# Reading a nanobody's interface with a bacterial TIR-domain protein

Our target is a bacterial CD-NTase-associated protein 12/Pycsar effector protein TIR domain-containing protein, and the sequence here may be a single domain of it. The site consists mostly of β-strands and loops, with a small helical part. The binder is a nanobody of 115 residues.

Target sequence: MSKCKFYLIRSKKSEEMVDGLQQIALGCENRADAHGFLWIDAENNIRQIQLLFGEIVLEWFAGKGMKCSRTNRDLEVPEGIGYQKGARILHPLEDTTLIESVLEEVRNAEFPPEWSAKILEKF

Starting nanobody, our initial lead: QLQLVESGGGLVQAGGSMRLSCAASRNIEDYPMGWHRQAPGKQRELVAKIADDHTYYADSVKGRFTISRDNTKNTVYLQMNSLKVEDTAVYYCAAEDIWRFALYWGQGTQVTVSS

Here is the predicted structure of the unmutated complex.
Amino acid sequence: MSKCKFYLIRSKKSEEMVDGLQQIALGCENRADAHGFLWIDAENNIRQIQLLFGEIVLEWFAGKGMKCSRTNRDLEVPEGIGYQKGARILHPLEDTTLIESVLEEVRNAEFPPEWSAKILEKF
Amino acid sequence: QLQLVESGGGLVQAGGSMRLSCAASRNIEDYPMGWHRQAPGKQRELVAKIADDHTYYADSVKGRFTISRDNTKNTVYLQMNSLKVEDTAVYYCAAEDIWRFALYWGQGTQVTVSS
């Protein structure tokens, strides 16, 4: 069916090291509401992964494991008005059925070849 | 704040062509840009998307629509050929600010395809 096809976003922000980590952005080729981030240390190890699917945020942290949350960001825009940004708040997700569906979406997704195995083994 | 303004919509006969434009208020080089459409009574759908050297088209428009952009003019285009009545919708330009988890939308432009 429709699987996410993630790709590396070229960005000047991805060329910068902040607190010893390089942040790499992933866009989704076939969805506007899906994207991701990787945080890579100087030894090329993934320290953190964040994947967003609509309102659901799936994260992985080295040493802590997986965390799934729902964002309360309003995805609808008022008629005739451009998008207005609001603060994003993450609420822990406890719906096990929904969590498993998101995990299955990750497992079926395509990732850039250089990162695919490292990403998939965390989930 | 990124503002987007669509133009170029209107009435066209089936089989005809139309070009939509989306002017951005700022540089769009780092934004995935897309066209979405919403027909009456239907959900808004992604029609085409361009990001760096990646393009995407919905199956319903492949081979008929072409998305492109001119970063020097901060403008994204949608060339629509072989138009069908089913293409009638309000077309919205969208920009993805992935770093801020934000979508910016224009006000939309009406495309009406008559038989």
């Amino acid at each position: 069916m429709s699987k996410c096809k993630f790709y590396l976003i070229r960005s000047k922000k991805s060329e910068e090291m902040v607190d010893g980590l390089q942040q790499i952005a992933l866009g989704c080729e076939n969805r506007a509401d899906a994207h991701g981030f990787l945080w890579i240390d100087a030894e090329n190890n993934i320290r953190q992964i964040q994947l967003l699917f609509g309102e659901i945020v799936l994260e992985w942290f080295a040493g802590k494991g997986m965390k799934c949350s729902r964002t309360n960001r309003d995805l609808e825009v008022p008629e005739g008005i451009g998008y207005q940004k609001g603060a994003r708040i993450l609420h822990p997700l406890e719906d096990t059925t929904l969590i498993e569906s998101v995990l299955e979406e990750v497992r079926n997704a395509e990732f850039p070849p250089e990162w695919s195995a490292k990403i998939l083994e965390k989930f | 704040q990124l503002q987007l303004v669509e133009s170029g919509g209107g009435l066209v006969q089936a089989g005809g062509s139309m070009r939509l434009s989306c002017a951005a208020s700022r540089n769009i080089e780092d934004y995935p840009m897309g066209w979405h459409r919403q027909a009456p009574g239907k959900q808004r759908e992604l029609v085409a998307k361009i990001a760096d050297d990646h393009t995407y088209y919905a199956d319903s428009v492949k081979g008929r629509f072409t998305i492109s952009r001119d970063n020097t003019k901060n403008t994204v285009y949608l060339q629509m050929n072989s138009l069908k009545v089913e293409d009638t919708a309000v077309y919205y330009c969208a920009a993805e600010d992935i770093w801020r988890f934000a979508l910016y939308w224009g006000q939309g432009t009406q495309v009406t395809v008559s038989s």

All the structures and binding effects we discuss come from computer prediction, and none has been measured at the bench. Residues are numbered sequentially along each chain, without an antibody numbering scheme, and every mutation is in the nanobody.

## 1. H54→W + L103→F

Does the H54→W + L103→F mutant hold onto the target as well as the starting design? No, it is predicted to hold on less well.

Both mutations add aromatic bulk, at position 54 in CDR2 and position 103 in CDR3. Neither design settles into a reliable position on the target, so we have no contacts to compare and cannot divide the blame.

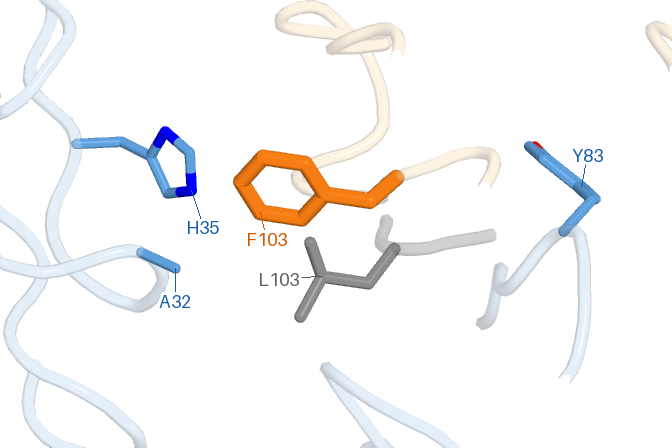
L103→F near target A32, H35 and Y83, with the old side chain in gray, the new one in orange and target residues in blue. Each close-up shows one of several predicted models, with close polar atoms joined by dashes; some don't hold up in repeat predictions, and the text doesn't count them.

## 2. Y56→N

Could Y56→N give the binder a tighter hold? No, the modelled hold is looser.

A broad aromatic ring in CDR2 gives way to a short polar amide. The lost surface may matter, but with the binding geometry uncertain before and after, that is only a guess.

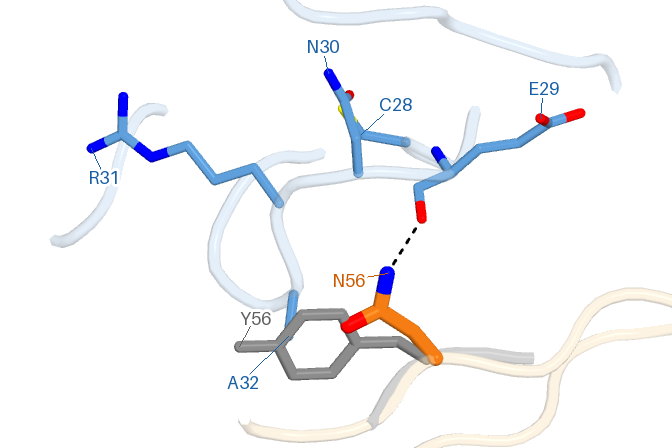
Y56→N near target residues C28 to A32, with the earlier binder superimposed on the mutant's pose.

## 3. K49→R + D52→S

What's the verdict on K49→R + D52→S? Unfavorable: predicted binding is weaker.

In CDR2, arginine keeps the positive charge in a larger group, while serine removes a negative one. We lack a trustworthy complex, and either mutation could be responsible.

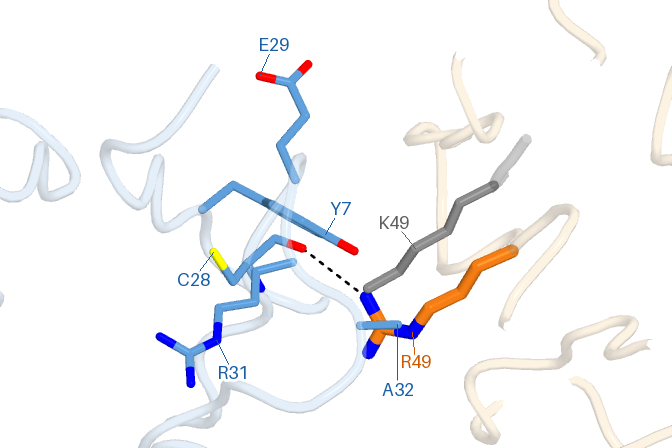
K49→R, shown with target Y7, C28, E29, R31 and A32.

## 4. K49→F

What does K49→F do to binding? In the prediction, it weakens it.

Here a flexible, charged side chain becomes a rigid ring with no hydrogen-bond donor. Perhaps the position needs lysine's amino group, although the mutant's placement is too doubtful to show this.

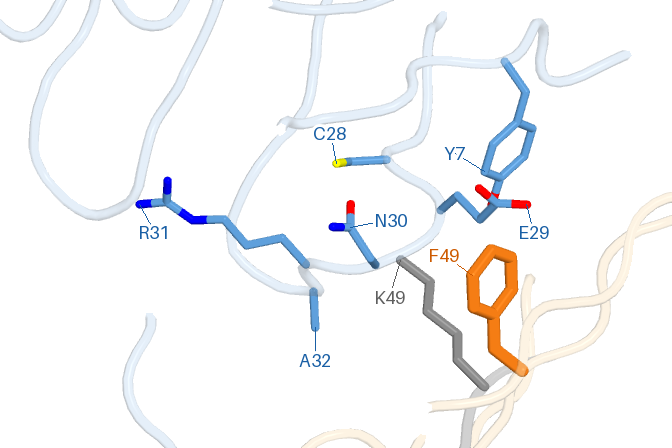
K49→F, shown with target Y7 and residues C28 to A32.

## 5. D97→W

What is the net effect of giving the current lead D97→W? A net loss in computed binding.

A small acidic residue in CDR3 becomes the largest aromatic one. That could alter the shape of the loop, but there are no dependable contacts to explain the loss.

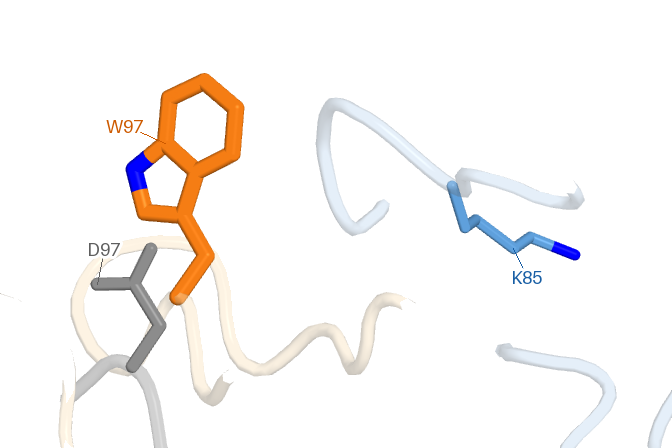
D97→W beside target K85.

## 6. D52→E + I98→W

What does D52→E + I98→W do to the interaction? It is predicted to loosen it.

Glutamate lengthens an acidic CDR2 side chain by one carbon, and tryptophan enlarges a hydrophobic one in CDR3. The binding arrangement remains unresolved, and we cannot separate the effects.

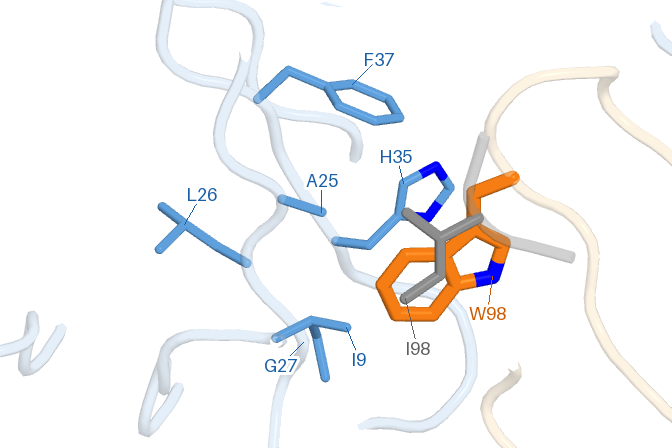
I98→W among target I9, A25, L26, G27, H35 and F37.

## 7. Y56→H

Does the Y56→H mutant hold on as well as the current lead? No, it is expected to hold on less well.

Histidine keeps a ring, though a smaller and more polar one. Since asparagine also loses ground, we may infer that position 56 benefits from tyrosine's larger face, even without a firm model of the complex. The starting design is still the current lead.

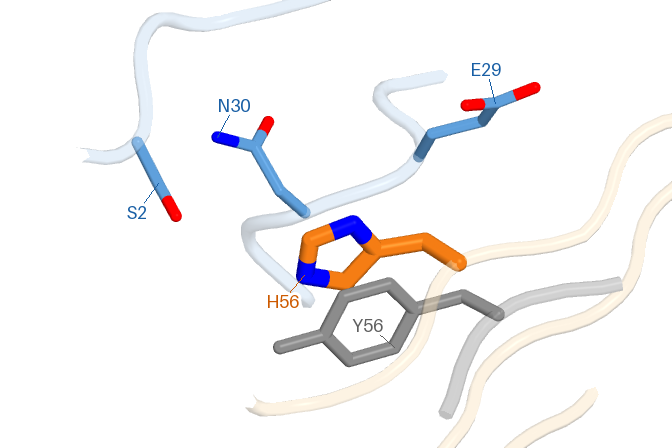
Y56→H near target S2, E29 and N30.

## 8. F101→W

Could F101→W tighten the binder's hold? Yes, the predicted hold is far tighter.

With phenylalanine at this CDR3 position, the nanobody has no well-defined place on the target. With tryptophan it does: W101 lies against target H35, Q50, V57, A87 and L90, and forms a hydrogen bond to H35.

Consider what tryptophan adds to phenylalanine: a wider ring system and an NH donor. A patch that mixes hydrophobic and polar side chains can use both, which probably explains the gain. This mutant becomes the current lead.

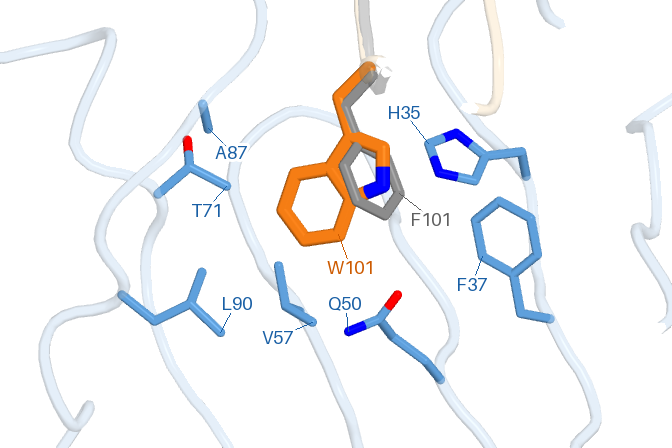
F101→W among target H35, F37, Q50, V57, T71, A87 and L90.

## 9. A51→H

What's the verdict on A51→H? Favorable: modelled binding is stronger.

Alanine in CDR2 already touches target Y7. Histidine keeps that contact, adds a hydrogen bond to Y7 and extends to target I9, so its reach and polarity seem to suit the spot.

Elsewhere, binder Q1, I98 and Q107 lose their respective contacts with target Y83, I9 and I81. The trade is apparently worthwhile, and H51 joins W101 in the current lead.

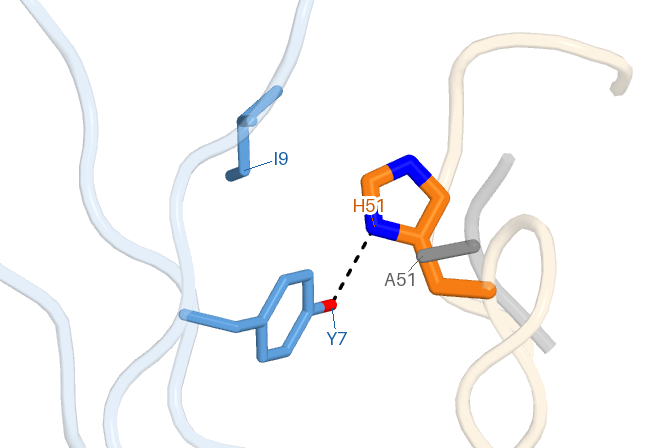
A51→H beside target Y7 and I9.

## 10. L103→S

What does L103→S do to binding? It weakens predicted binding sharply.

The backbone of L103 in CDR3 hydrogen-bonds to the backbone of target Q84, and serine preserves this. The mutant even gains contacts, from binder A102 to target Y83 and K85 and from binder W105 to target Q84. However, binder W101 loses its hydrogen bond to target H35.

Leucine's bulk may support a loop shape that seats W101 well. Notice that extra contacts need not mean a better design. We keep leucine.

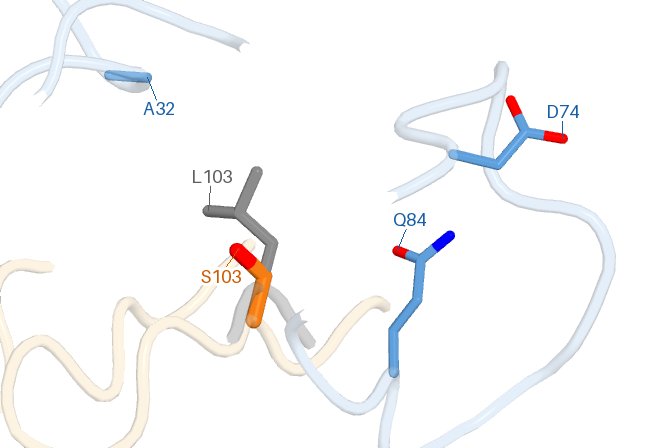
L103→S, shown with target A32, D74 and Q84.

## 11. L103→Y

What is the net effect of putting L103→Y into the current lead? A large net loss in computed binding.

Where the leucine version pairs its backbone with target Q84, the tyrosine version can no longer be placed reliably on the target. A long, rigid ring may not fit here, though we have no contacts to confirm it.

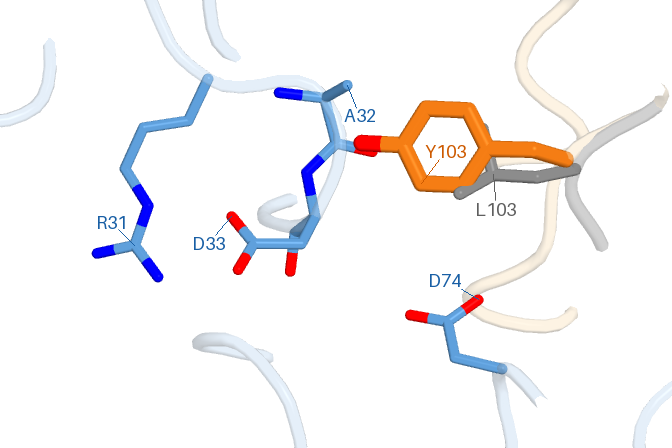
L103→Y near target R31, A32, D33 and D74, with the mutant superimposed on the earlier design's pose.

## 12. H54→W

What does H54→W alone do to the interaction? It loosens the modelled interaction greatly.

In the current lead, H54 rests against target Y7 and E29 and hydrogen-bonds to E29. With tryptophan, the whole binding arrangement becomes uncertain. Tryptophan can also donate a hydrogen bond, so its size or geometry is the likelier problem. Histidine stays.

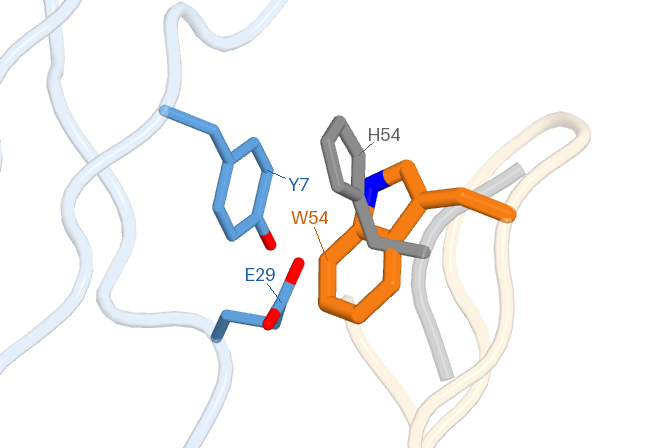
H54→W beside target Y7 and E29.

## 13. L103→I

Does the L103→I mutant still hold on as well as before? Yes, about as well, according to the prediction.

Isoleucine only grazes target A32, Y83 and Q84, and the backbone hydrogen bond to Q84 is no longer seen. Recall that serine keeps that bond and fares much worse, so the bond cannot explain the ranking. A medium-sized aliphatic side chain seems to be what counts, which also fits the losses in mutants carrying tyrosine or phenylalanine here. With no clear gain, the current lead keeps L103.

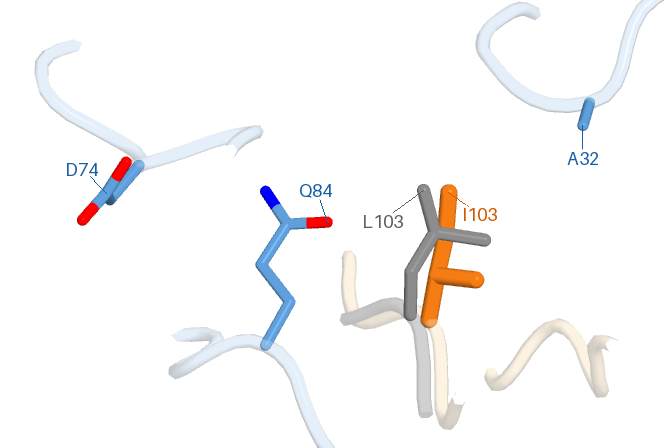
L103→I, shown with target A32, D74 and Q84.

## 14. H54→V + A102→Y

Could H54→V + A102→Y give a tighter hold? No, the expected hold is much looser.

Valine still meets target Y7 and E29 but cannot make histidine's hydrogen bond to E29. In CDR3, alanine only brushes target Q84 and K85, whereas tyrosine lies against Q84.

The missing hydrogen bond is a plausible cause, and together with the tryptophan result it suggests that position 54 prefers a compact donor. Still, neither mutation is tested alone, so tyrosine may share the blame.

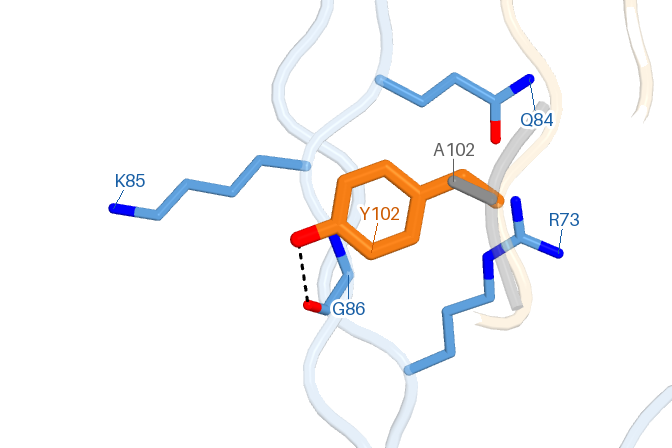
A102→Y near target R73, Q84, K85 and G86.

## 15. Y56→N

What's the verdict on Y56→N now that the current lead carries H51 and W101? Unfavorable: predicted binding is much weaker.

Tyrosine and asparagine both contact target E29 and N30, so the local partners alone do not explain the loss. Farther away, binder H51 loses its hydrogen bond to target Y7, while binder I98 regains contact with target I9.

Tyrosine's large ring may cover the target loop more fully and help position CDR2. That reading fits both earlier losses at this position, and Y56 stays.

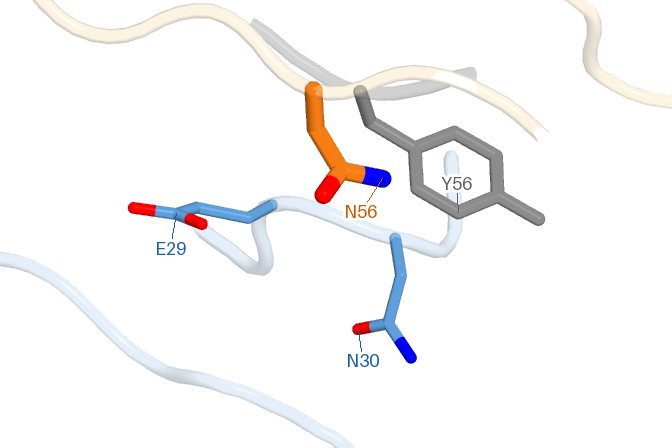
Y56→N beside target E29 and N30.

## 16. M33→T + T55→I

What does M33→T + T55→I do to binding? It strengthens computed binding.

Position 33 in CDR1 makes no consistent target contact with either side chain, and position 55 in CDR2 only skims target E29 before and after. The new contacts appear elsewhere: binder Q1 with target Y83, binder K49 with target E29, and binder W105 with target V77.

The effect is probably indirect, perhaps a shift in how the loops sit, and we cannot credit either mutation alone. Both are carried forward.

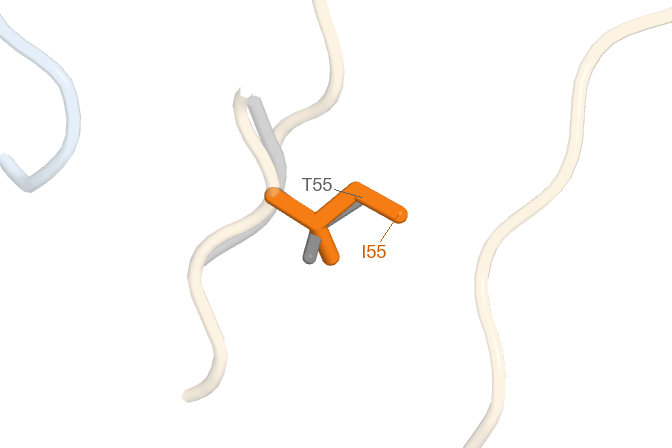
T55→I, with no target residue near enough to be drawn.

## What does this target want from a binder?

The best design overall carries M33→T + A51→H + T55→I + F101→W. It is predicted to bind far better than the start, with moderate confidence in the modelled interface.

Final nanobody: QLQLVESGGGLVQAGGSMRLSCAASRNIEDYPTGWHRQAPGKQRELVAKIHDDHIYYADSVKGRFTISRDNTKNTVYLQMNSLKVEDTAVYYCAAEDIWRWALYWGQGTQVTVSS

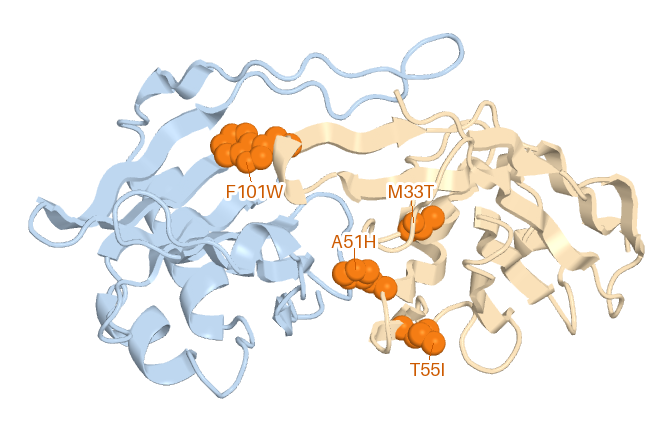
The whole final complex, with the target in pale blue, the binder in pale orange and side chains that differ from the start as orange spheres.

In CDR3, the predictions favor large hydrophobic side chains against the target's strands. The clearest case is W101, an aromatic donor that hydrogen-bonds to target H35 and also covers Q50, L52, V57 and L90. Nearby, binder I98 meets target I9, H35 and F37, while binder W99 spans target S11, K13, Q23, A25 and F37. Position 103 does best with leucine or isoleucine.

In CDR2, they favor well-placed hydrogen-bonding groups: histidine at 51 for target Y7, histidine at 54 for target E29, and lysine at 49 for the backbone of target C28 and R31. Tyrosine at 56 supplies a broad face against target E29 and N30.

The framework also contributes, with binder L46 on target N30 and R31, and binder Q1, Q3, R44, W105 and Q107 along the target loop from V77 to Y83. No mutant tests the preferences of these positions.

The predictions argue against serine or tyrosine at 103, smaller polar residues at 56, phenylalanine at 49, and tryptophan at 54 or 97. They favor added bulk only at particular places, 51 and 101, where the new ring finds both a surface to lie against and a hydrogen-bond partner.